The target is a metal-binding protein from Thermoproteaceae.

Target sequence: MSSSGNRCIFYQRTYDGERCILMPPEDWRVSRSKFINFCLNSGRGCPVLSRYYSMVSRGSVKEEK

Starting nanobody, numbered sequentially along the chain: QVQLVESGGGLVQAGGSLRLSCAASGRSLSHYTFGWFRQAPGKERESVAAIYWSYGSTHYADSVKGRFTISRDNSKNTVYLQMNSLKPEDTAVYYCAASDFYALLLPQLYPYWGQGTQVTVSS

Predicted complex (target, then binder):
């Protein structure tokens, strides 16, 4: 359920302020209003986070455990 | 899809310099992060340096700060690693990597990798 853990794992406190670390701070400044509601809802529906998970999925095609 | 080809590796005496090149095939690199990584035999791969193409902002591992410089040439779609004051500890295979995320020194954010170029620093 919603709590203090509603933040996307990539929405982090940095010396440049709170931002998505998957994009440059310069791009965040321009696009914050577009993404912030995703960042405060665990990344649900975020196209940036979705692209990250797609990359991780493809990058692990040769992983064996 | 980005293809990366490293060159410029070789044998050099301690205290010497080398410049590595990474030619990227792709027309639009403006939103890409490029990184140099290295791996010595029997050791884990380590991050060396990164550059965000559009803004030119750079990041370095502590072990190479002041000795290595990452740069890019927009006209040649090429990223460089200038390595000065080389030490035997710098001996490794050096890899160029690219990412369409702001990947910095985080190898897990890099989907595209070159095949590597050997750098050997002798005493």

Every structure and binding outcome here comes from prediction, not measurement.

## Trial 1: D100E

Binder D100 forms a salt bridge and a backbone hydrogen bond with target R51. What is the expected affinity change for the D100E variant?

Result: None to speak of, so the starting design remains the reference, the best so far. E100 only brushes target R51 and M55, which suggests that the original bonds add little in this setting.

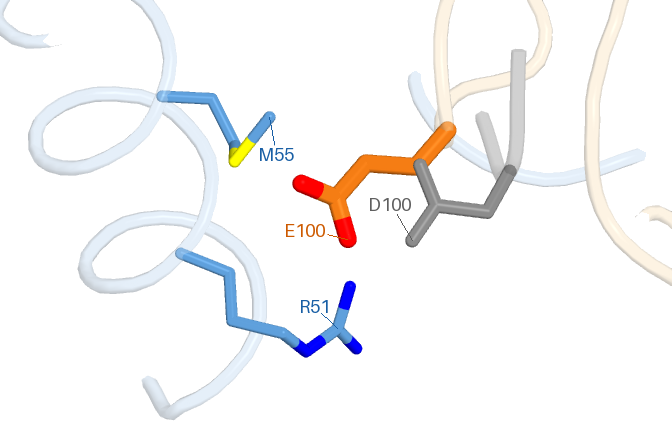
D100E beside target R51 and M55, with the old side chain gray, the new one orange and target residues blue. Only one of the repeated predictions is pictured each time, with dashes for its possible hydrogen bonds; the discussion ignores those that don't recur across predictions.

## Trial 2: Y55A and P111L

Binder Y55 rests on target P24 and E26 and hydrogen-bonds to D27, while binder P111 touches target M55. Does combining Y55A with P111L sacrifice binding strength?

Result: Yes, much of the predicted strength is lost. The variant has no reliable placement on the target. Alanine's lack of a ring and hydroxyl is a plausible cause, but P111L may contribute.

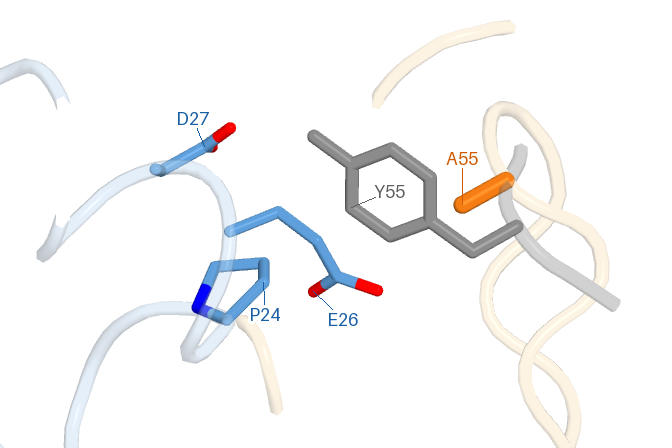
Y55A beside target P24, E26 and D27.

## Trial 3: Y52F and Y102F

Binder Y52 touches target P24. Binder Y102 lies against target M23, P24 and P25 and shares a backbone-to-backbone hydrogen bond with L22. After Y52F and Y102F, how well does this binder bind?

Result: Far less well than before, by prediction. No dependable pose emerges. Each substitution removes only a hydroxyl, so at least one of these may matter, though the contacts do not show why.

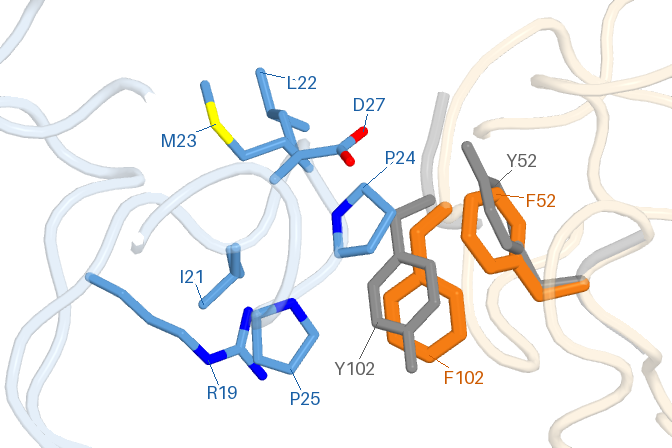
Y52F and Y102F overlaid on the reference pose, near target residues including L22, M23, P24 and P25.

## Trial 4: Y102F and P111I

Binder Y102 runs along target L22 to P25, and binder P111 meets target M55. Is it true that Y102F with P111I would leave binding unaffected?

Result: No, predicted binding drops sharply, and the pose is uncertain. Y102F is common to this loss and the previous one, which casts suspicion on it without clearing either partner.

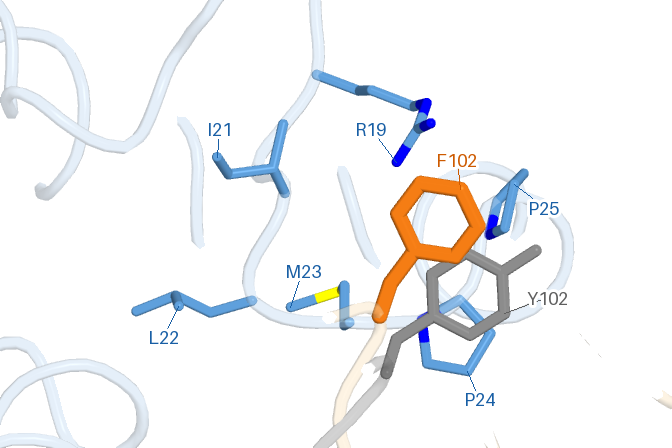
Y102F beside target R19 and I21 to P25.

## Trial 5: Y52L and L109I

Binder Y52 sits against target P24, and binder L109 against target L22 and the target's own Y52. What is the expected affinity change with Y52L and L109I?

Result: A large decrease. The complex cannot be modelled with confidence. Aromatic rings stack well on proline, so leucine may be a poor replacement, or isoleucine's branch near the backbone may fit badly at 109.

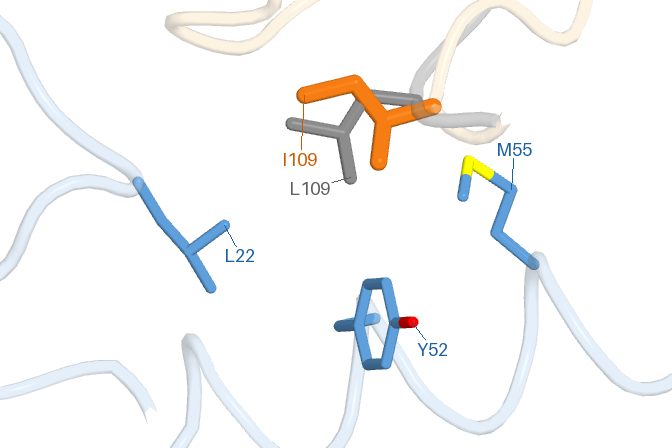
L109I overlaid on the reference pose, with target L22, Y52 and M55.

## Trial 6: L106R

Binder L106, in CDR3, has no lasting contact with the target. Does L106R sacrifice binding strength?

Result: No, predicted strength improves, and this variant becomes the reference. R106 lies against target I21 and hydrogen-bonds to its backbone, while binder Y102 gains packing against target L22. Arginine probably suits the site because its long stem offers nonpolar contact and its tip can donate a hydrogen bond to a backbone carbonyl.

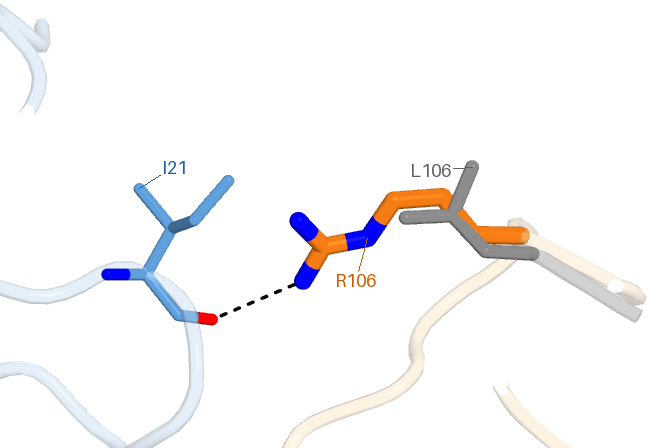
L106R beside target I21.

## Trial 7: S54R and P107E

Neither S54 nor P107 of the binder touches the target consistently. After S54R and P107E, how well does this binder bind?

Result: Better than before, by prediction, so both join the reference. Neither new residue makes a steady contact. However, binder Q108 now touches and hydrogen-bonds to target E64, and binder P111 reaches target V61. The benefit may be indirect, perhaps from a loop freed of proline's constraint, but neither substitution can be credited alone.

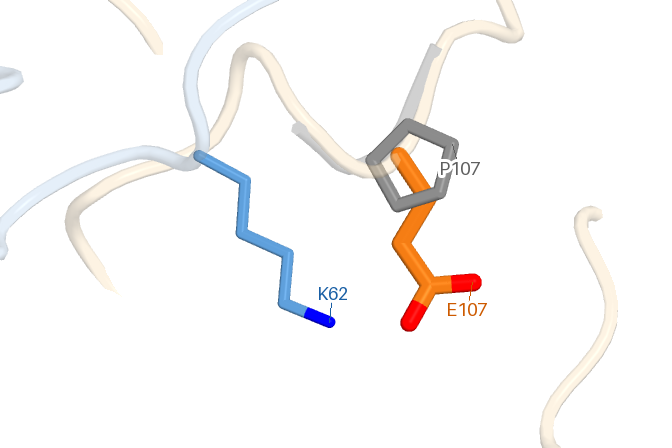
P107E with target K62.

## Trial 8: F101M and Y102F

Binder F101 nestles among target L22, R51, Y52 and M55, while binder Y102 follows target L22 to P25. Is it true that F101M with Y102F would leave binding unaffected?

Result: No, computed binding falls steeply. The pose shifts: M101 loses target L22, F102 loses target P25 and the backbone hydrogen bond, and binder P111 leaves target S60 and V61. The original aromatic pair may hold the whole loop in register.

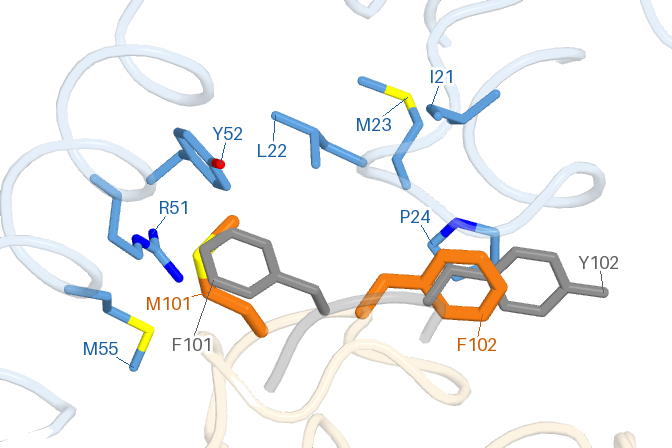
F101M and Y102F among target I21 to P24, R51, Y52 and M55.

## Trial 9: F101Y and Y110D

Binder F101 contacts target L22, R51, Y52 and M55, whereas binder Y110 only grazes target S60 and V61. What is the expected affinity change with F101Y and Y110D?

Result: A large decrease, with no trustworthy pose. A hydroxyl may be unwelcome in the largely nonpolar site around 101, or aspartate at 110 may disturb the loop.

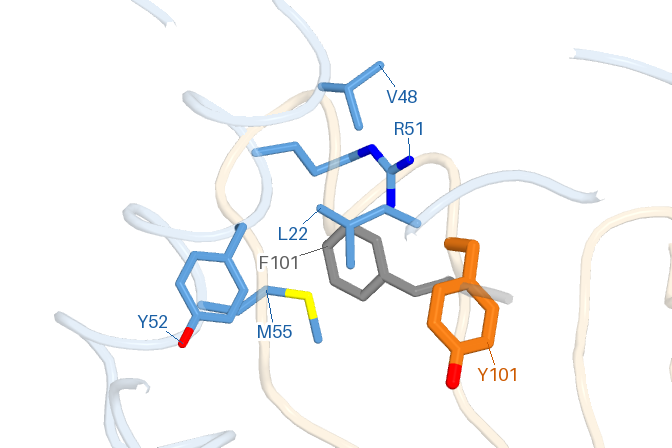
F101Y overlaid on the reference pose, with target L22, V48, R51, Y52 and M55.

## Trial 10: F101L and R106K

Binder F101 spans target L22, R51, Y52 and M55, and binder R106 bonds to the backbone of target I21. Does F101L with R106K sacrifice binding strength?

Result: Yes, predicted strength is sacrificed. L101 no longer reaches target R51, K106 hardly meets I21, and binder P111 loses target S60 and V61. Both new side chains are shorter, so lost reach at either site could be responsible.

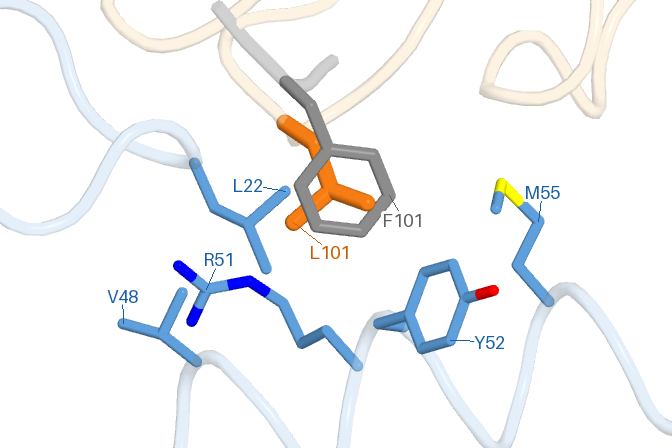
F101L among target L22, V48, R51, Y52 and M55.

## Trial 11: Y55E and L109T

Binder Y55 covers target P24, E26 and D27, hydrogen-bonding to the last. Binder L109 touches target L22 and Y52. After Y55E and L109T, how well does this binder bind?

Result: It is predicted to bind far less well. E55 puts a negative charge near target E26, and T109 keeps only target Y52. Binder Y102 loses its packing with target L22, and binder Q108 releases target E64. Repulsion and poorer packing probably outweigh a new salt bridge from binder R54 to target D27.

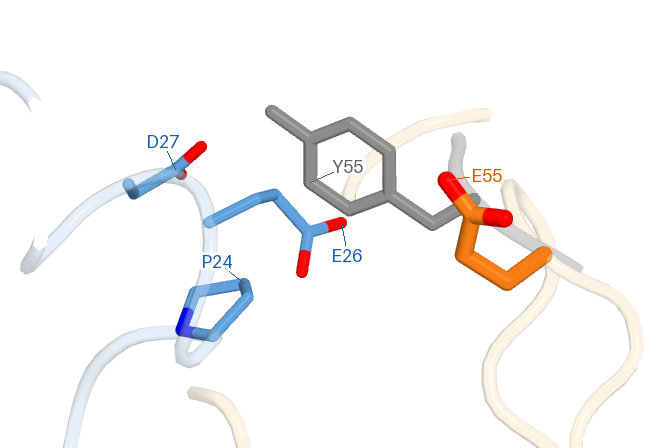
Y55E beside target P24, E26 and D27.

## Trial 12: D100E and P111F

Binder D100 pairs with target R51, and binder P111 touches target M55, S60 and V61. Is it true that D100E with P111F would leave binding unaffected?

Result: No, predicted binding rises, and both enter the reference. E100 keeps the salt bridge without the backbone hydrogen bond, and F111 settles on target Y52, M55 and V56, although binder Q108 loses target E64. A broad ring plausibly suits this nonpolar helix face. D100E alone was neutral in an earlier background, which points toward P111F without proving it.

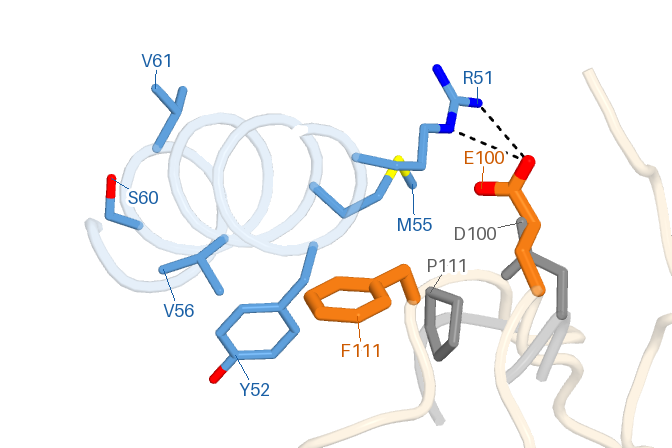
D100E and P111F with target R51, Y52, M55, V56, S60 and V61.

## Trial 13: Y55N and F111Y

Binder Y55 lies over target P24, E26 and D27, and binder F111 over target Y52, M55 and V56. What is the expected affinity change with Y55N and F111Y?

Result: A large decrease. N55 merely skims target E26, and Y111 loses target Y52. Binder E100 trades its salt bridge with target R51 for contact with M55. Asparagine is probably too short to replace tyrosine, though the added hydroxyl at 111 may also cost something.

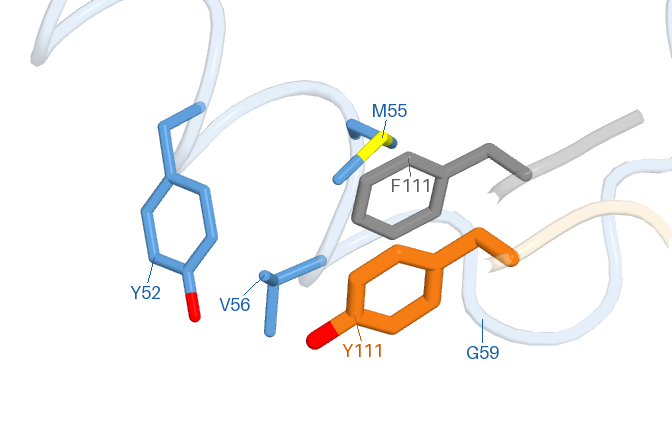
F111Y beside target Y52, M55, V56 and G59.

## Trial 14: Y102I and R106L

Binder Y102 and R106 hydrogen-bond to the target backbone at L22 and I21, respectively. Does Y102I with R106L sacrifice binding strength?

Result: Yes, the predicted loss is large, and no convincing pose is found. Restoring leucine undoes the helpful substitution of trial 6, and isoleucine probably cannot cover target L22 to P25 as a flat ring does.

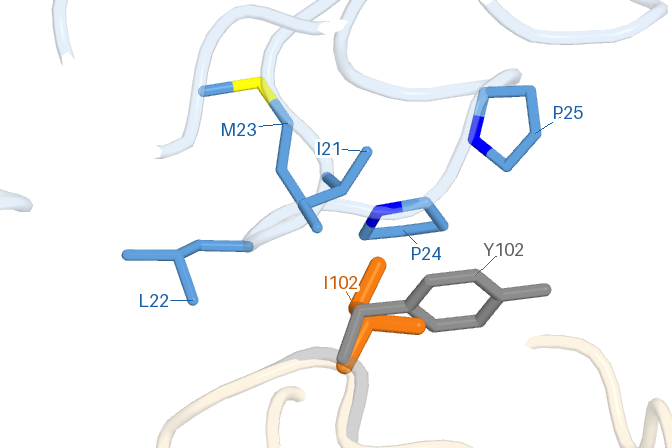
Y102I overlaid on the reference pose, with target I21 to P25.

## Trial 15: Q108N

In the current reference, binder Q108 has no stable target contact. After Q108N, how well does this binder bind?

Result: About as well as before, by prediction, so the reference keeps Q108. N108 makes only glancing contact with target Y52. Shortening an amide side chain that holds nothing presumably changes little.

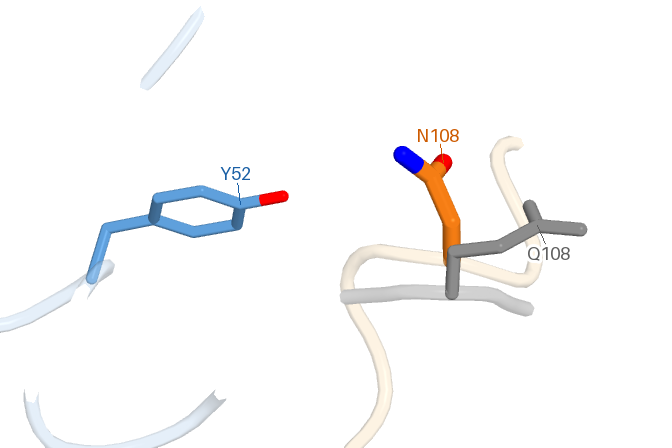
Q108N beside target Y52.

## Trial 16: R106K and F111W

Binder R106 holds target I21, and binder F111 rests on target Y52, M55 and V56. Is it true that R106K with F111W would leave binding unaffected?

Result: No, modelled binding drops. W111 keeps those neighbors and adds a hydrogen bond to the backbone of target M55, a residue that binder E100 now touches too. K106, however, loses the bond to I21 and scarcely reaches it. Lysine is the likelier culprit, but tryptophan's effect is not isolated.

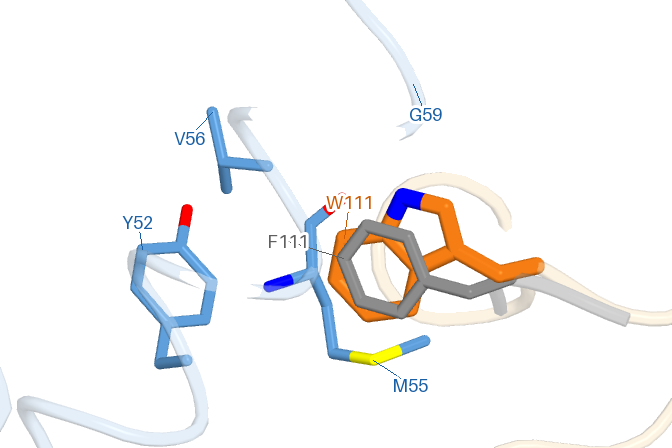
F111W beside target Y52, M55, V56 and G59.

## Trial 17: F101S and Y102F

Binder F101 now sits among target L22, V48, R51, Y52 and M55, with binder Y102 along target L22 to P25. What is the expected affinity change with F101S and Y102F?

Result: A large decrease. The binder cannot be placed reliably. Small, polar serine would likely leave the ring's site unfilled, and the missing hydroxyl at 102 may add to the loss.

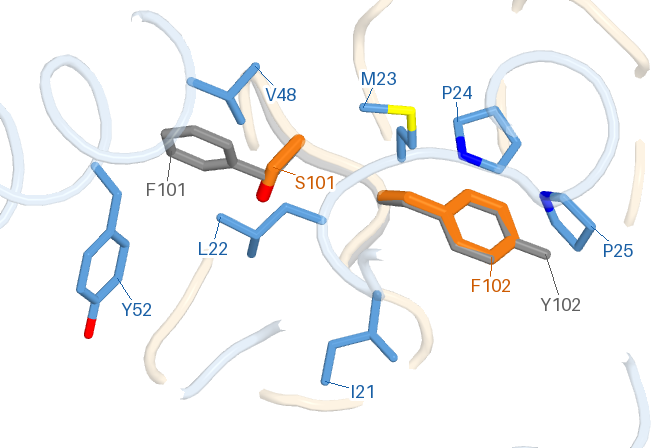
F101S and Y102F overlaid on the reference pose, with target I21 to P25, V48 and Y52.

## Trial 18: Y52E and Y102L

Binder Y52 and Y102 both touch target P24, and Y102 also meets target L22, M23 and P25. Does Y52E with Y102L sacrifice binding strength?

Result: Yes, computed strength falls greatly, leaving the pose unresolved. Removing two rings from around P24 probably weakens packing, and glutamate may be ill suited to a region containing target E26 and D27.

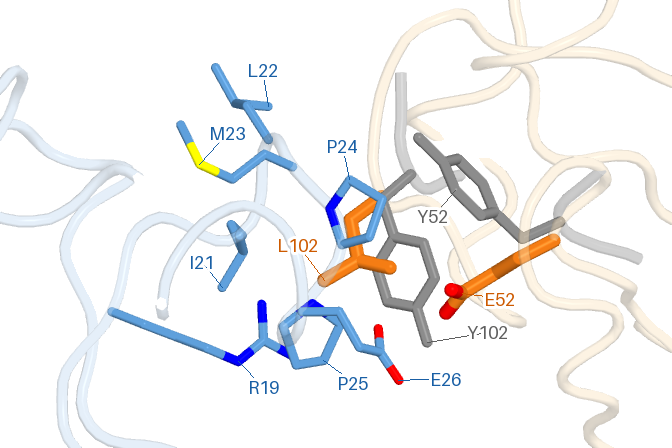
Y52E and Y102L with target R19 and I21 to E26.

## Trial 19: F101L

Binder F101 fills the space between target L22, V48, R51, Y52 and M55. After F101L alone, how well does this binder bind?

Result: Less well than before, by prediction. L101 retains target L22 and Y52 but loses V48, R51 and M55, while binder E100 picks up contact with M55. Being nonpolar is apparently not enough here, and the ring's size and shape seem to matter.

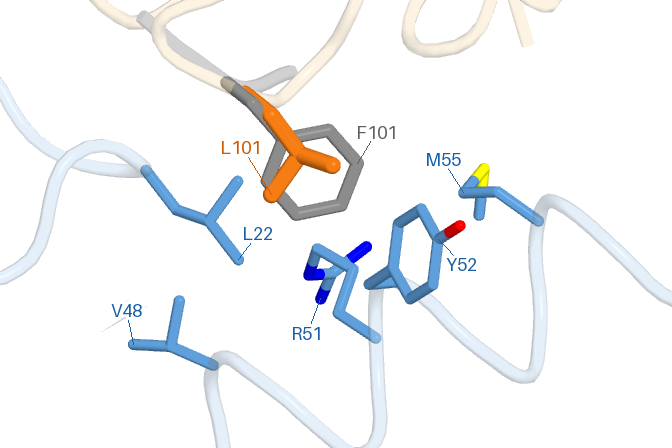
F101L with target L22, V48, R51, Y52 and M55.

## What the predictions favor

The best design is the reference from trial 12. It carries S54R, D100E, L106R, P107E and P111F, and is predicted to bind far better than the start, with a confidently modelled interface.

Final sequence: QVQLVESGGGLVQAGGSLRLSCAASGRSLSHYTFGWFRQAPGKERESVAAIYWRYGSTHYADSVKGRFTISRDNSKNTVYLQMNSLKPEDTAVYYCAASEFYALLREQLYFYWGQGTQVTVSS

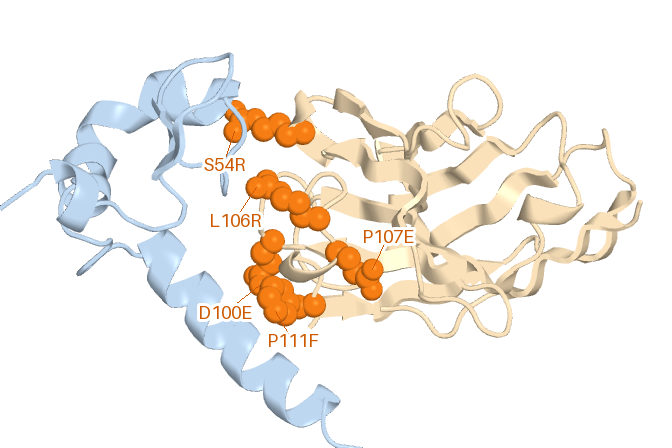
The final complex, with the target pale blue, the binder pale orange and side chains that differ from the start as orange spheres.

On the target's helical face from V48 to V56, the predictions favor broad nonpolar side chains. Binder F101 outperforms leucine, and F111 covers target Y52, M55 and V56, supported by binder L109 and Y112. Either aspartate or glutamate at binder 100 can pair with target R51.

Along target I21 to D27, they favor tyrosines at binder 52, 55 and 102, clustered around target P24, and arginine at 106 to reach the backbone of I21. The arginine's benefit is shown alone, whereas the evidence for the tyrosines comes from paired substitutions. Binder R54 and E107 help as a pair without steady contacts, and position 108 accepts glutamine or asparagine.

The predictions argue against shrinking the interface rings, placing negative charge near target E26 and D27, or replacing binder R106. Even conservative swaps deserve caution: every variant that alters binder Y102, including to phenylalanine, is predicted to bind far worse.